# Designing a minibinder for a Dyadobacter DUF892 protein

A lone histidine is the only aromatic residue in the binding site of this DUF892 family protein from Dyadobacter. The site is mostly helical, with acidic residues near the histidine and a stretch rich in leucines alongside.

Target sequence: MQESDSINVDKGDLEEFFAHHLNKIYTAKTLLVSELPQLLDNAHFTDLREAIDHTIEDVKQQILRMDKIYELLPIAFSKVHSNGMNGMMEDSFSDIKLHSDNPELRDMSILFYLQTIECIEMATFQVLEMVFVKLKNDQVKKLIRQNYEASKADRTLFLLISAKYISTV

Starting binder, 63 residues: SDEEREFLRSLLDFIKENGFDVSGLDEAKIERAIRKESALAFTRVLREGGVDLDSALQAFLAQ

All structures and outcomes here are computational predictions, and none comes from an assay. Each mutant changes the binder and is compared with the parent, the best design up to that point.

At the start, the binder's helix 1 lies against target Lys164 and Thr168, with binder Phe7 reaching Leu160. Helix 3 meets the target around Asp47, His54 and Leu157, and helix 4 runs from Lys152 to Ala163. Residues numbered above 150 always belong to the target.

## Helices 3 and 4 against the target's leucines

Should A39H be avoided?

Result: Yes, predicted binding drops sharply. Binder Ala39, in helix 3, rests on Leu160 and Ile161 and makes a backbone hydrogen bond to target Asp47. Histidine touches the same residues but loses that bond. Binder Glu37 also loses its backbone bond to Lys164, and helix 1 sheds contacts with Lys164 and Thr168. The ring is probably too bulky for such a close approach.

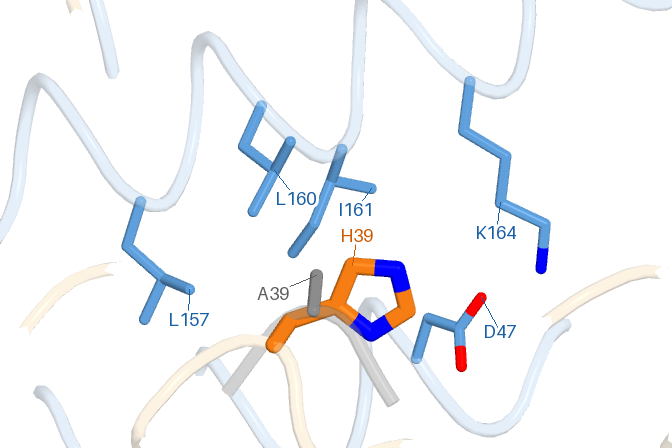
A39H with target Asp47, Leu160 and Ile161; in close-ups the old side chain is gray, the new one orange and the target's residues blue. These views use one predicted model apiece and draw its polar contacts as dashes; the text counts only contacts that most of the models share.

Is the D54Q mutant worse at binding than the parent?

Result: Yes, it is predicted to be far worse. Binder Asp54, in helix 4, forms a salt bridge with Arg155, hydrogen-bonds to Thr156 and lies against Lys152. The longer, neutral glutamine holds no lasting contact with the target, and several contacts elsewhere disappear. This basic patch seems to need the negative charge.

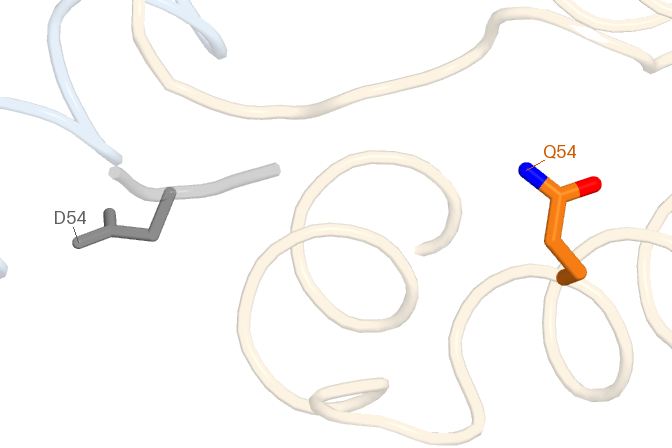
D54Q, with the old binder laid onto the new pose and no target residue close enough to draw.

What does A39M do to affinity for the target?

Result: It reduces predicted affinity. Methionine keeps the packing on Leu160 and Ile161 and reaches Lys164. As with histidine, however, the backbone bonds to target Asp47 and Lys164 are lost. Even a flexible side chain appears to need more room than this spot offers.

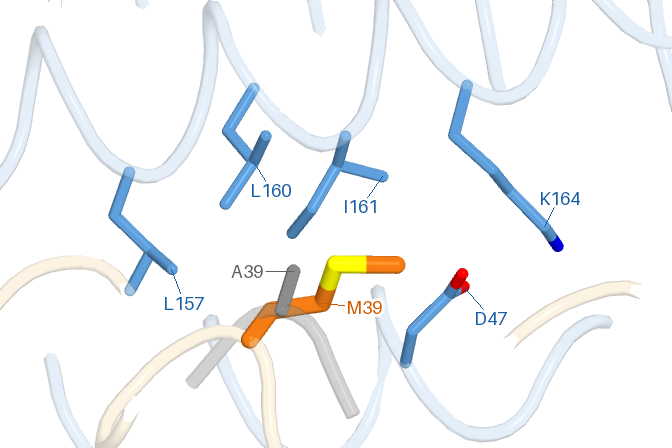
A39M with target Asp47, Leu160, Ile161 and Lys164.

If the L57F mutant were built, would it beat the parent?

Result: Probably not; it is expected to fall short. Binder Leu57, in helix 4, sits on Leu159 and Leu160. Phenylalanine adds Ala163, and binder Phe42 now meets Leu160. In exchange, binder Ala39, Asp54 and Leu61 lose their packing on Leu160, Thr156 and Leu159, respectively. The ring may gain its place by unsettling its neighbours.

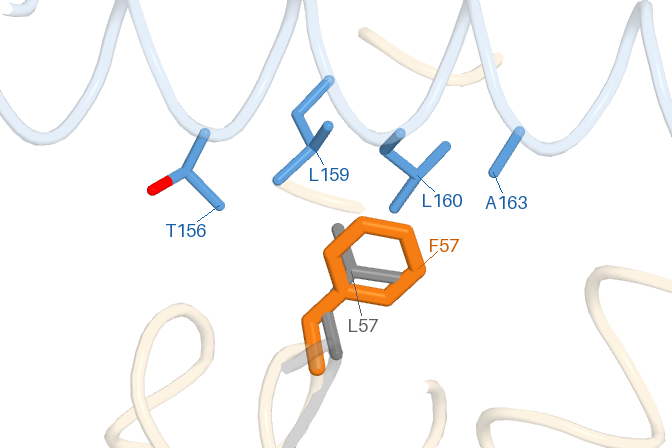
L57F with target Leu159, Leu160 and Ala163.

Is D54N a mutation to avoid?

Result: Yes, modelled binding falls steeply. The mutant has no reliably predicted placement on the target, so its contacts cannot be read. Asparagine is nearly the shape of aspartate but is uncharged, which strengthens the inference that the salt bridge to Arg155 matters.

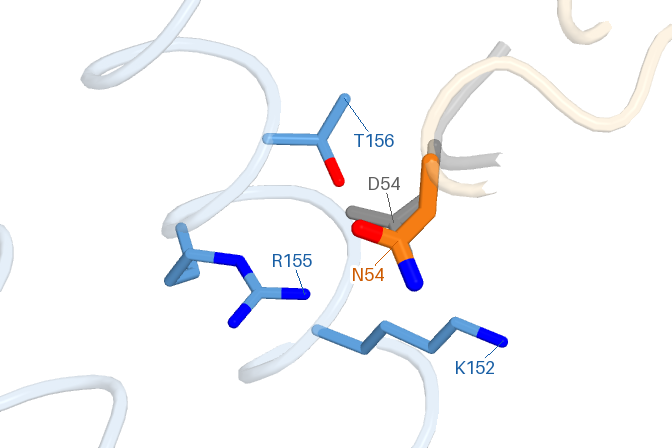
D54N, laid onto the earlier design's pose, with target Lys152, Arg155 and Thr156.

## Helix 3 facing Leu157

Does the T43W mutant bind worse than the parent?

Result: No, it is predicted to bind far better. Binder Thr43 only grazes Leu157 and Leu160. Tryptophan spreads across target His54, Ala153, Thr156 and Leu157 and hydrogen-bonds to the backbone of Ala153. Binder Arg47 also settles against Ala153, while binder Ala39 trades packing on Ile161 for target Asp47. The broad aromatic face likely covers surface that threonine leaves open. T43W is carried forward in the new parent.

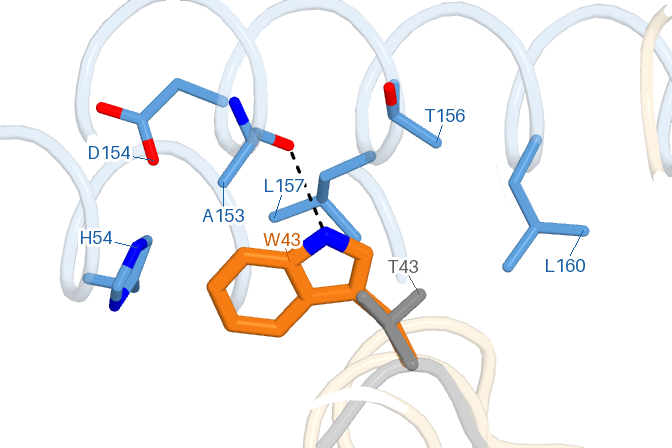
T43W with target His54, Ala153, Thr156 and Leu157.

How does W43S affect affinity?

Result: It lowers computed affinity. Serine gives up the tryptophan's packing and hydrogen bond and merely brushes Leu157 and Leu160, much as threonine does. Binder Arg44 gains a hydrogen bond to target His54, which apparently cannot make up for the missing ring.

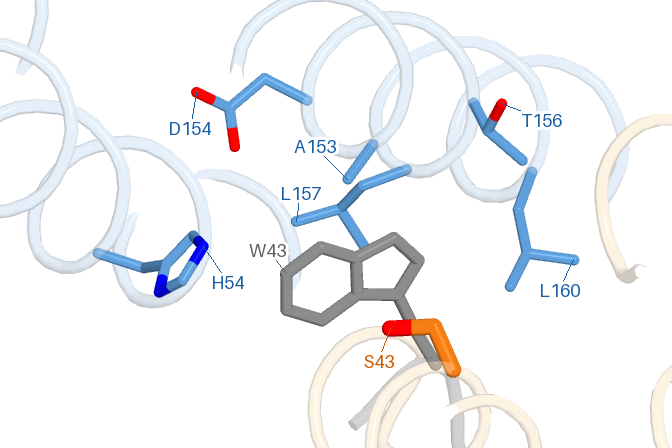
W43S with target His54, Ala153, Leu157 and Leu160.

Assuming W43M were made, would it outdo the parent?

Result: Probably not; the prediction puts it far behind. Methionine keeps only the contact with Leu157, and binder Arg47 leaves Ala153. Being hydrophobic does not seem to be enough here. The contacts do not explain why methionine costs more than serine.

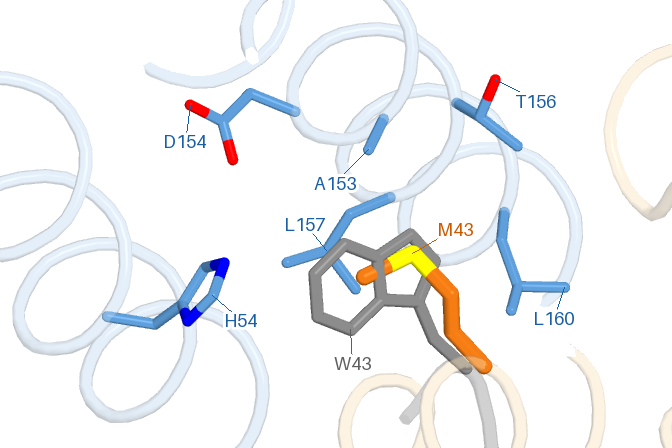
W43M with target His54, Ala153, Thr156 and Leu157.

## Along helix 1

Should E4M be avoided?

Result: Yes, predicted binding drops. Binder Glu4 forms a salt bridge with Lys164 but also sits near the like charge of target Asp47. Methionine removes both interactions while still touching Lys164, and binder Leu8 loses contact with that lysine. The salt bridge seems to be worth more than relief from the repulsion.

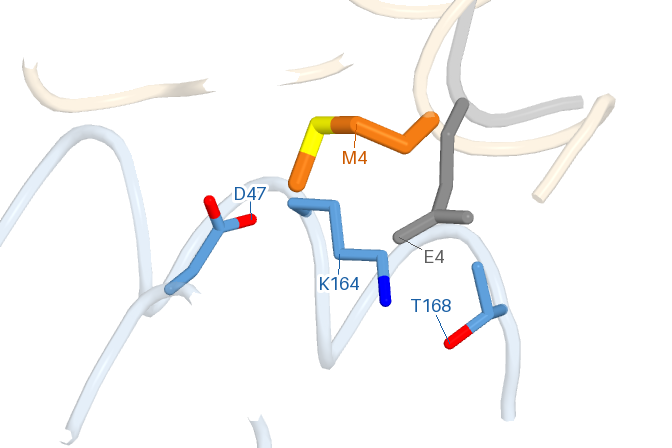
E4M with target Asp47, Lys164 and Thr168.

Is the L11I mutant a weaker binder than the parent?

Result: No, the two are comparable in the prediction. Either side chain at binder position 11 only skims Leu160, so the change in branching probably matters little. Binder Leu8 comes away from Lys164 with no evident cost. The parent keeps Leu11.

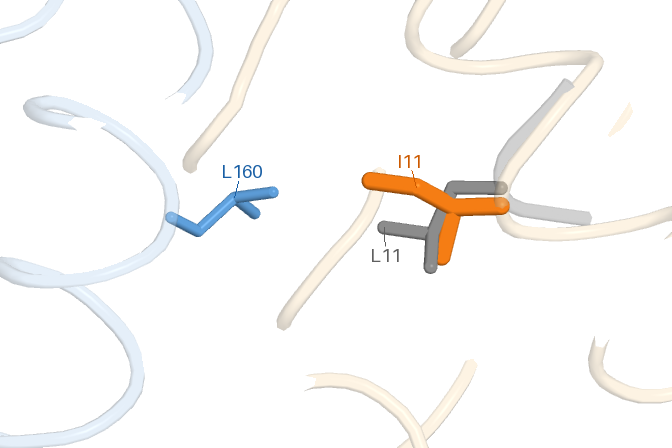
L11I with target Leu160.

What does E3K do to affinity?

Result: It raises predicted affinity. Binder Glu3 rests against Thr168 at the end of a target helix. Lysine keeps that contact and adds a hydrogen bond to the threonine's backbone. The exposed carbonyls at a helix's C-terminal end generally suit a positive group better than a negative one, which may explain the gain. Packing of binder Leu8 on Lys164 and of binder Ala39 on target Asp47 is lost. E3K joins T43W in the parent.

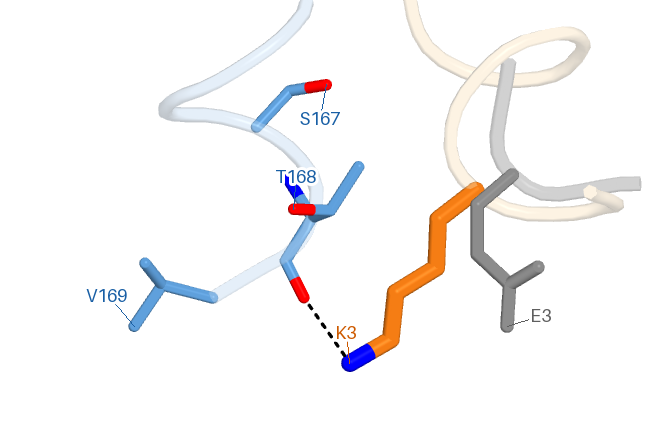
E3K with target Ser167, Thr168 and Val169.

If K16R were built, would it beat the parent?

Result: Probably not; they are expected to be even. Neither lysine nor arginine at binder position 16 stays in contact with the target, and the charge is unchanged. The mutation is not kept.

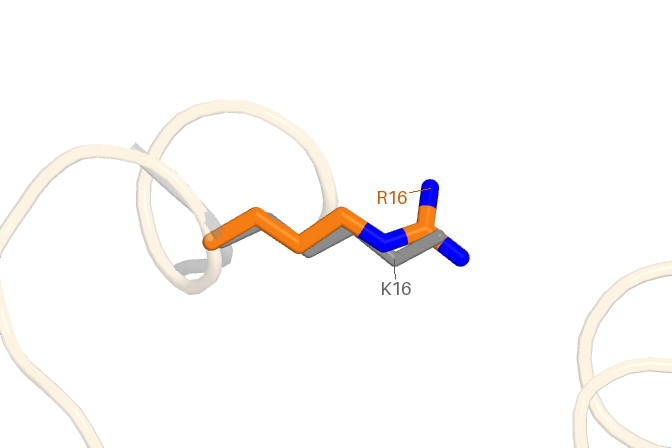
K16R, with no target residue near enough to draw.

## Helices 3 and 4 and the loop before them

Is W43I best avoided?

Result: Yes, predicted binding drops a long way. Isoleucine touches Thr156 and Leu157 but loses the tryptophan's contacts with target His54 and Ala153. Binder Arg44 and Arg47 pick up hydrogen bonds to those residues, while binder Leu61 leaves Ala163. A branched aliphatic side chain seems a poor substitute for a flat ring.

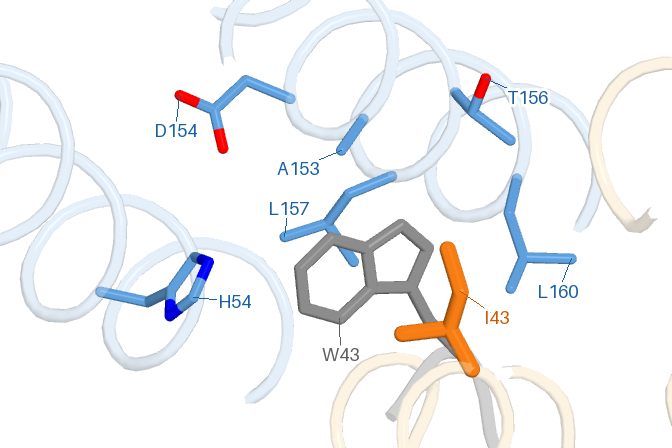
W43I with target His54, Ala153, Thr156 and Leu157.

Is the L57A mutant worse at binding than the parent?

Result: Yes, it is modelled as worse. Alanine scarcely reaches Leu159 and no longer packs against Leu160, probably leaving this hydrophobic patch poorly covered. With phenylalanine also falling short, leucine looks well matched to the space.

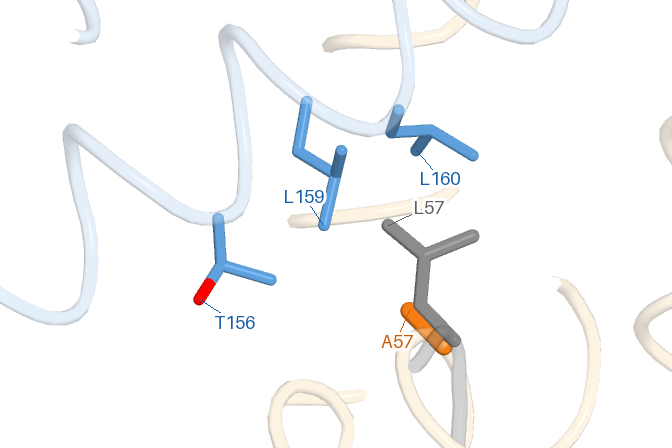
L57A with target Thr156, Leu159 and Leu160.

What happens to affinity with S38K?

Result: Predicted affinity goes down. In this parent, binder Ser38, in the loop before helix 3, makes only glancing contact with target Asp47 and Glu50. Lysine forms a salt bridge with that glutamate, and binder Glu4 gains contact with Thr168. These gains do not explain the decline, and they show that a new salt bridge need not improve a design.

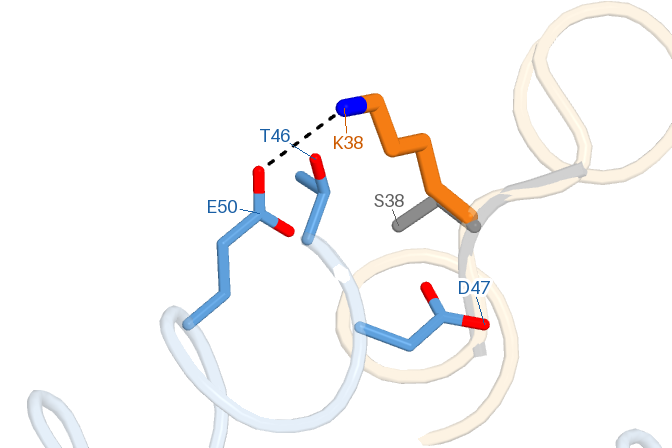
S38K with target Thr46, Asp47 and Glu50.

Would S55A, if made, outperform the parent?

Result: Probably not; the prediction has them level. Binder position 55, in helix 4, has no steady contact with the target as serine or as alanine. Alanine generally favors helices, but no benefit shows here, and Ser55 stays.

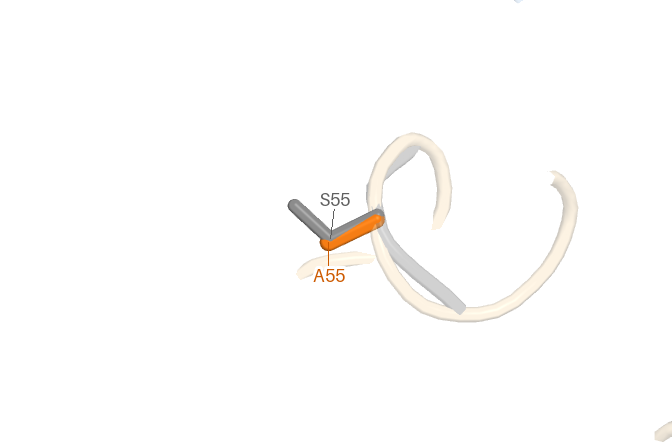
S55A, with no target residue within drawing range.

Should L40F be avoided?

Result: No, it boosts predicted binding. Binder Leu40, in helix 3, lies against target Glu50, His54 and Leu157. Phenylalanine keeps these, extends to target Ala51 and gains a backbone hydrogen bond to target Asp47. Binder Ala39 regains Ile161, and binder Glu4 touches Thr168 and is no longer close to that aspartate, though binder Leu61 loses Ala163. The larger ring probably fits the surface beside the histidine more fully. L40F is carried forward.

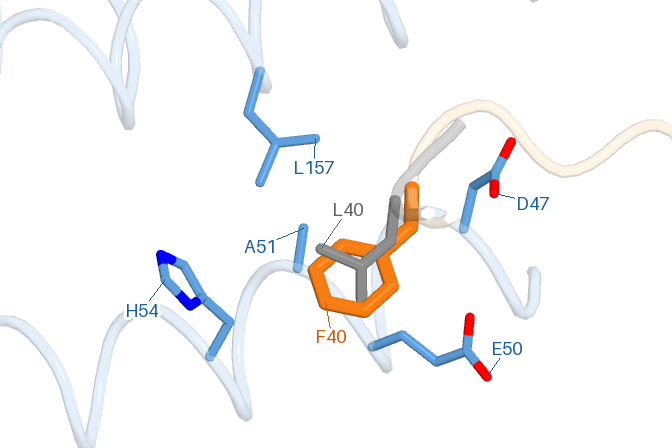
L40F with target Asp47, Glu50, Ala51, His54 and Leu157.

Is the W43F mutant worse at binding than the parent?

Result: No, their predicted binding is comparable. Phenylalanine packs on Ala153 and Leu157 but lacks the tryptophan's hydrogen bond and its contacts with target His54 and Thr156. This suggests that the aromatic ring matters more than the bond, at least with binder Phe40 nearby. The parent keeps Trp43.

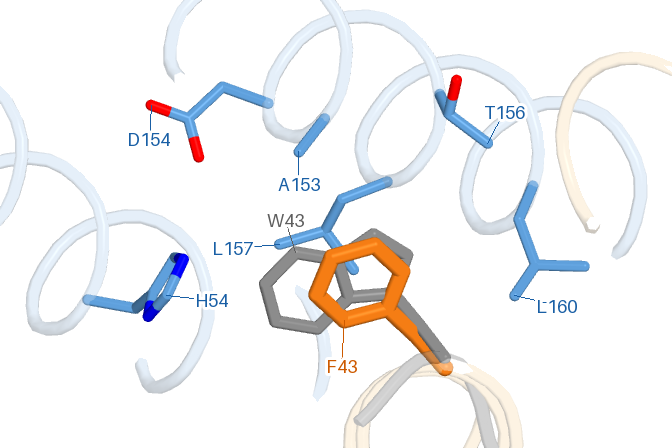
W43F with target His54, Ala153, Thr156 and Leu157.

## What the target wants from a binder

The best design is E3K/L40F/T43W. It is predicted to bind far better than the start, and its interface is modelled with confidence.

Final sequence: SDKEREFLRSLLDFIKENGFDVSGLDEAKIERAIRKESAFAFWRVLREGGVDLDSALQAFLAQ

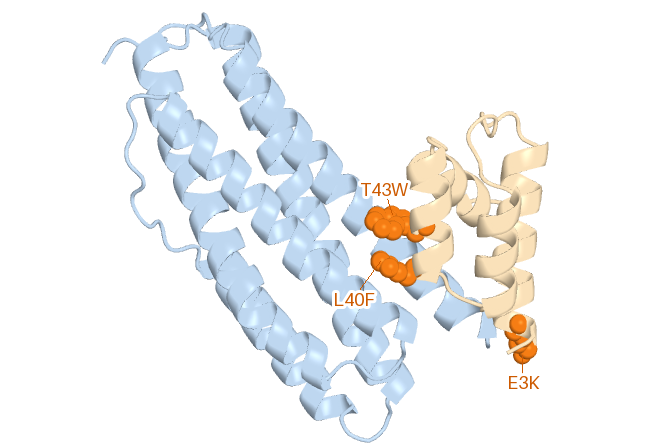
The final complex, with the target pale blue, the binder pale orange and the side chains that differ from the start as orange spheres.

The predictions favor aromatic rings on the surface around target His54, Ala153 and Leu157: phenylalanine at binder position 40, and tryptophan or phenylalanine at 43. They favor a small alanine at binder position 39, where the backbone approaches target Asp47, and leucine at 57 over Leu159 and Leu160. Binder Phe7, Leu53 and Leu61 supply further packing, though none is tested by mutation.

Among charged residues, the predictions favor binder Asp54 opposite Arg155, Glu4 opposite Lys164 and Lys3 at the backbone of Thr168. Conservative changes at binder positions 11, 16 and 55 make little difference.

They argue against neutralizing binder Asp54 or Glu4, enlarging Ala39, making Leu57 much larger or smaller, putting lysine at 38, or placing a nonaromatic side chain at 43.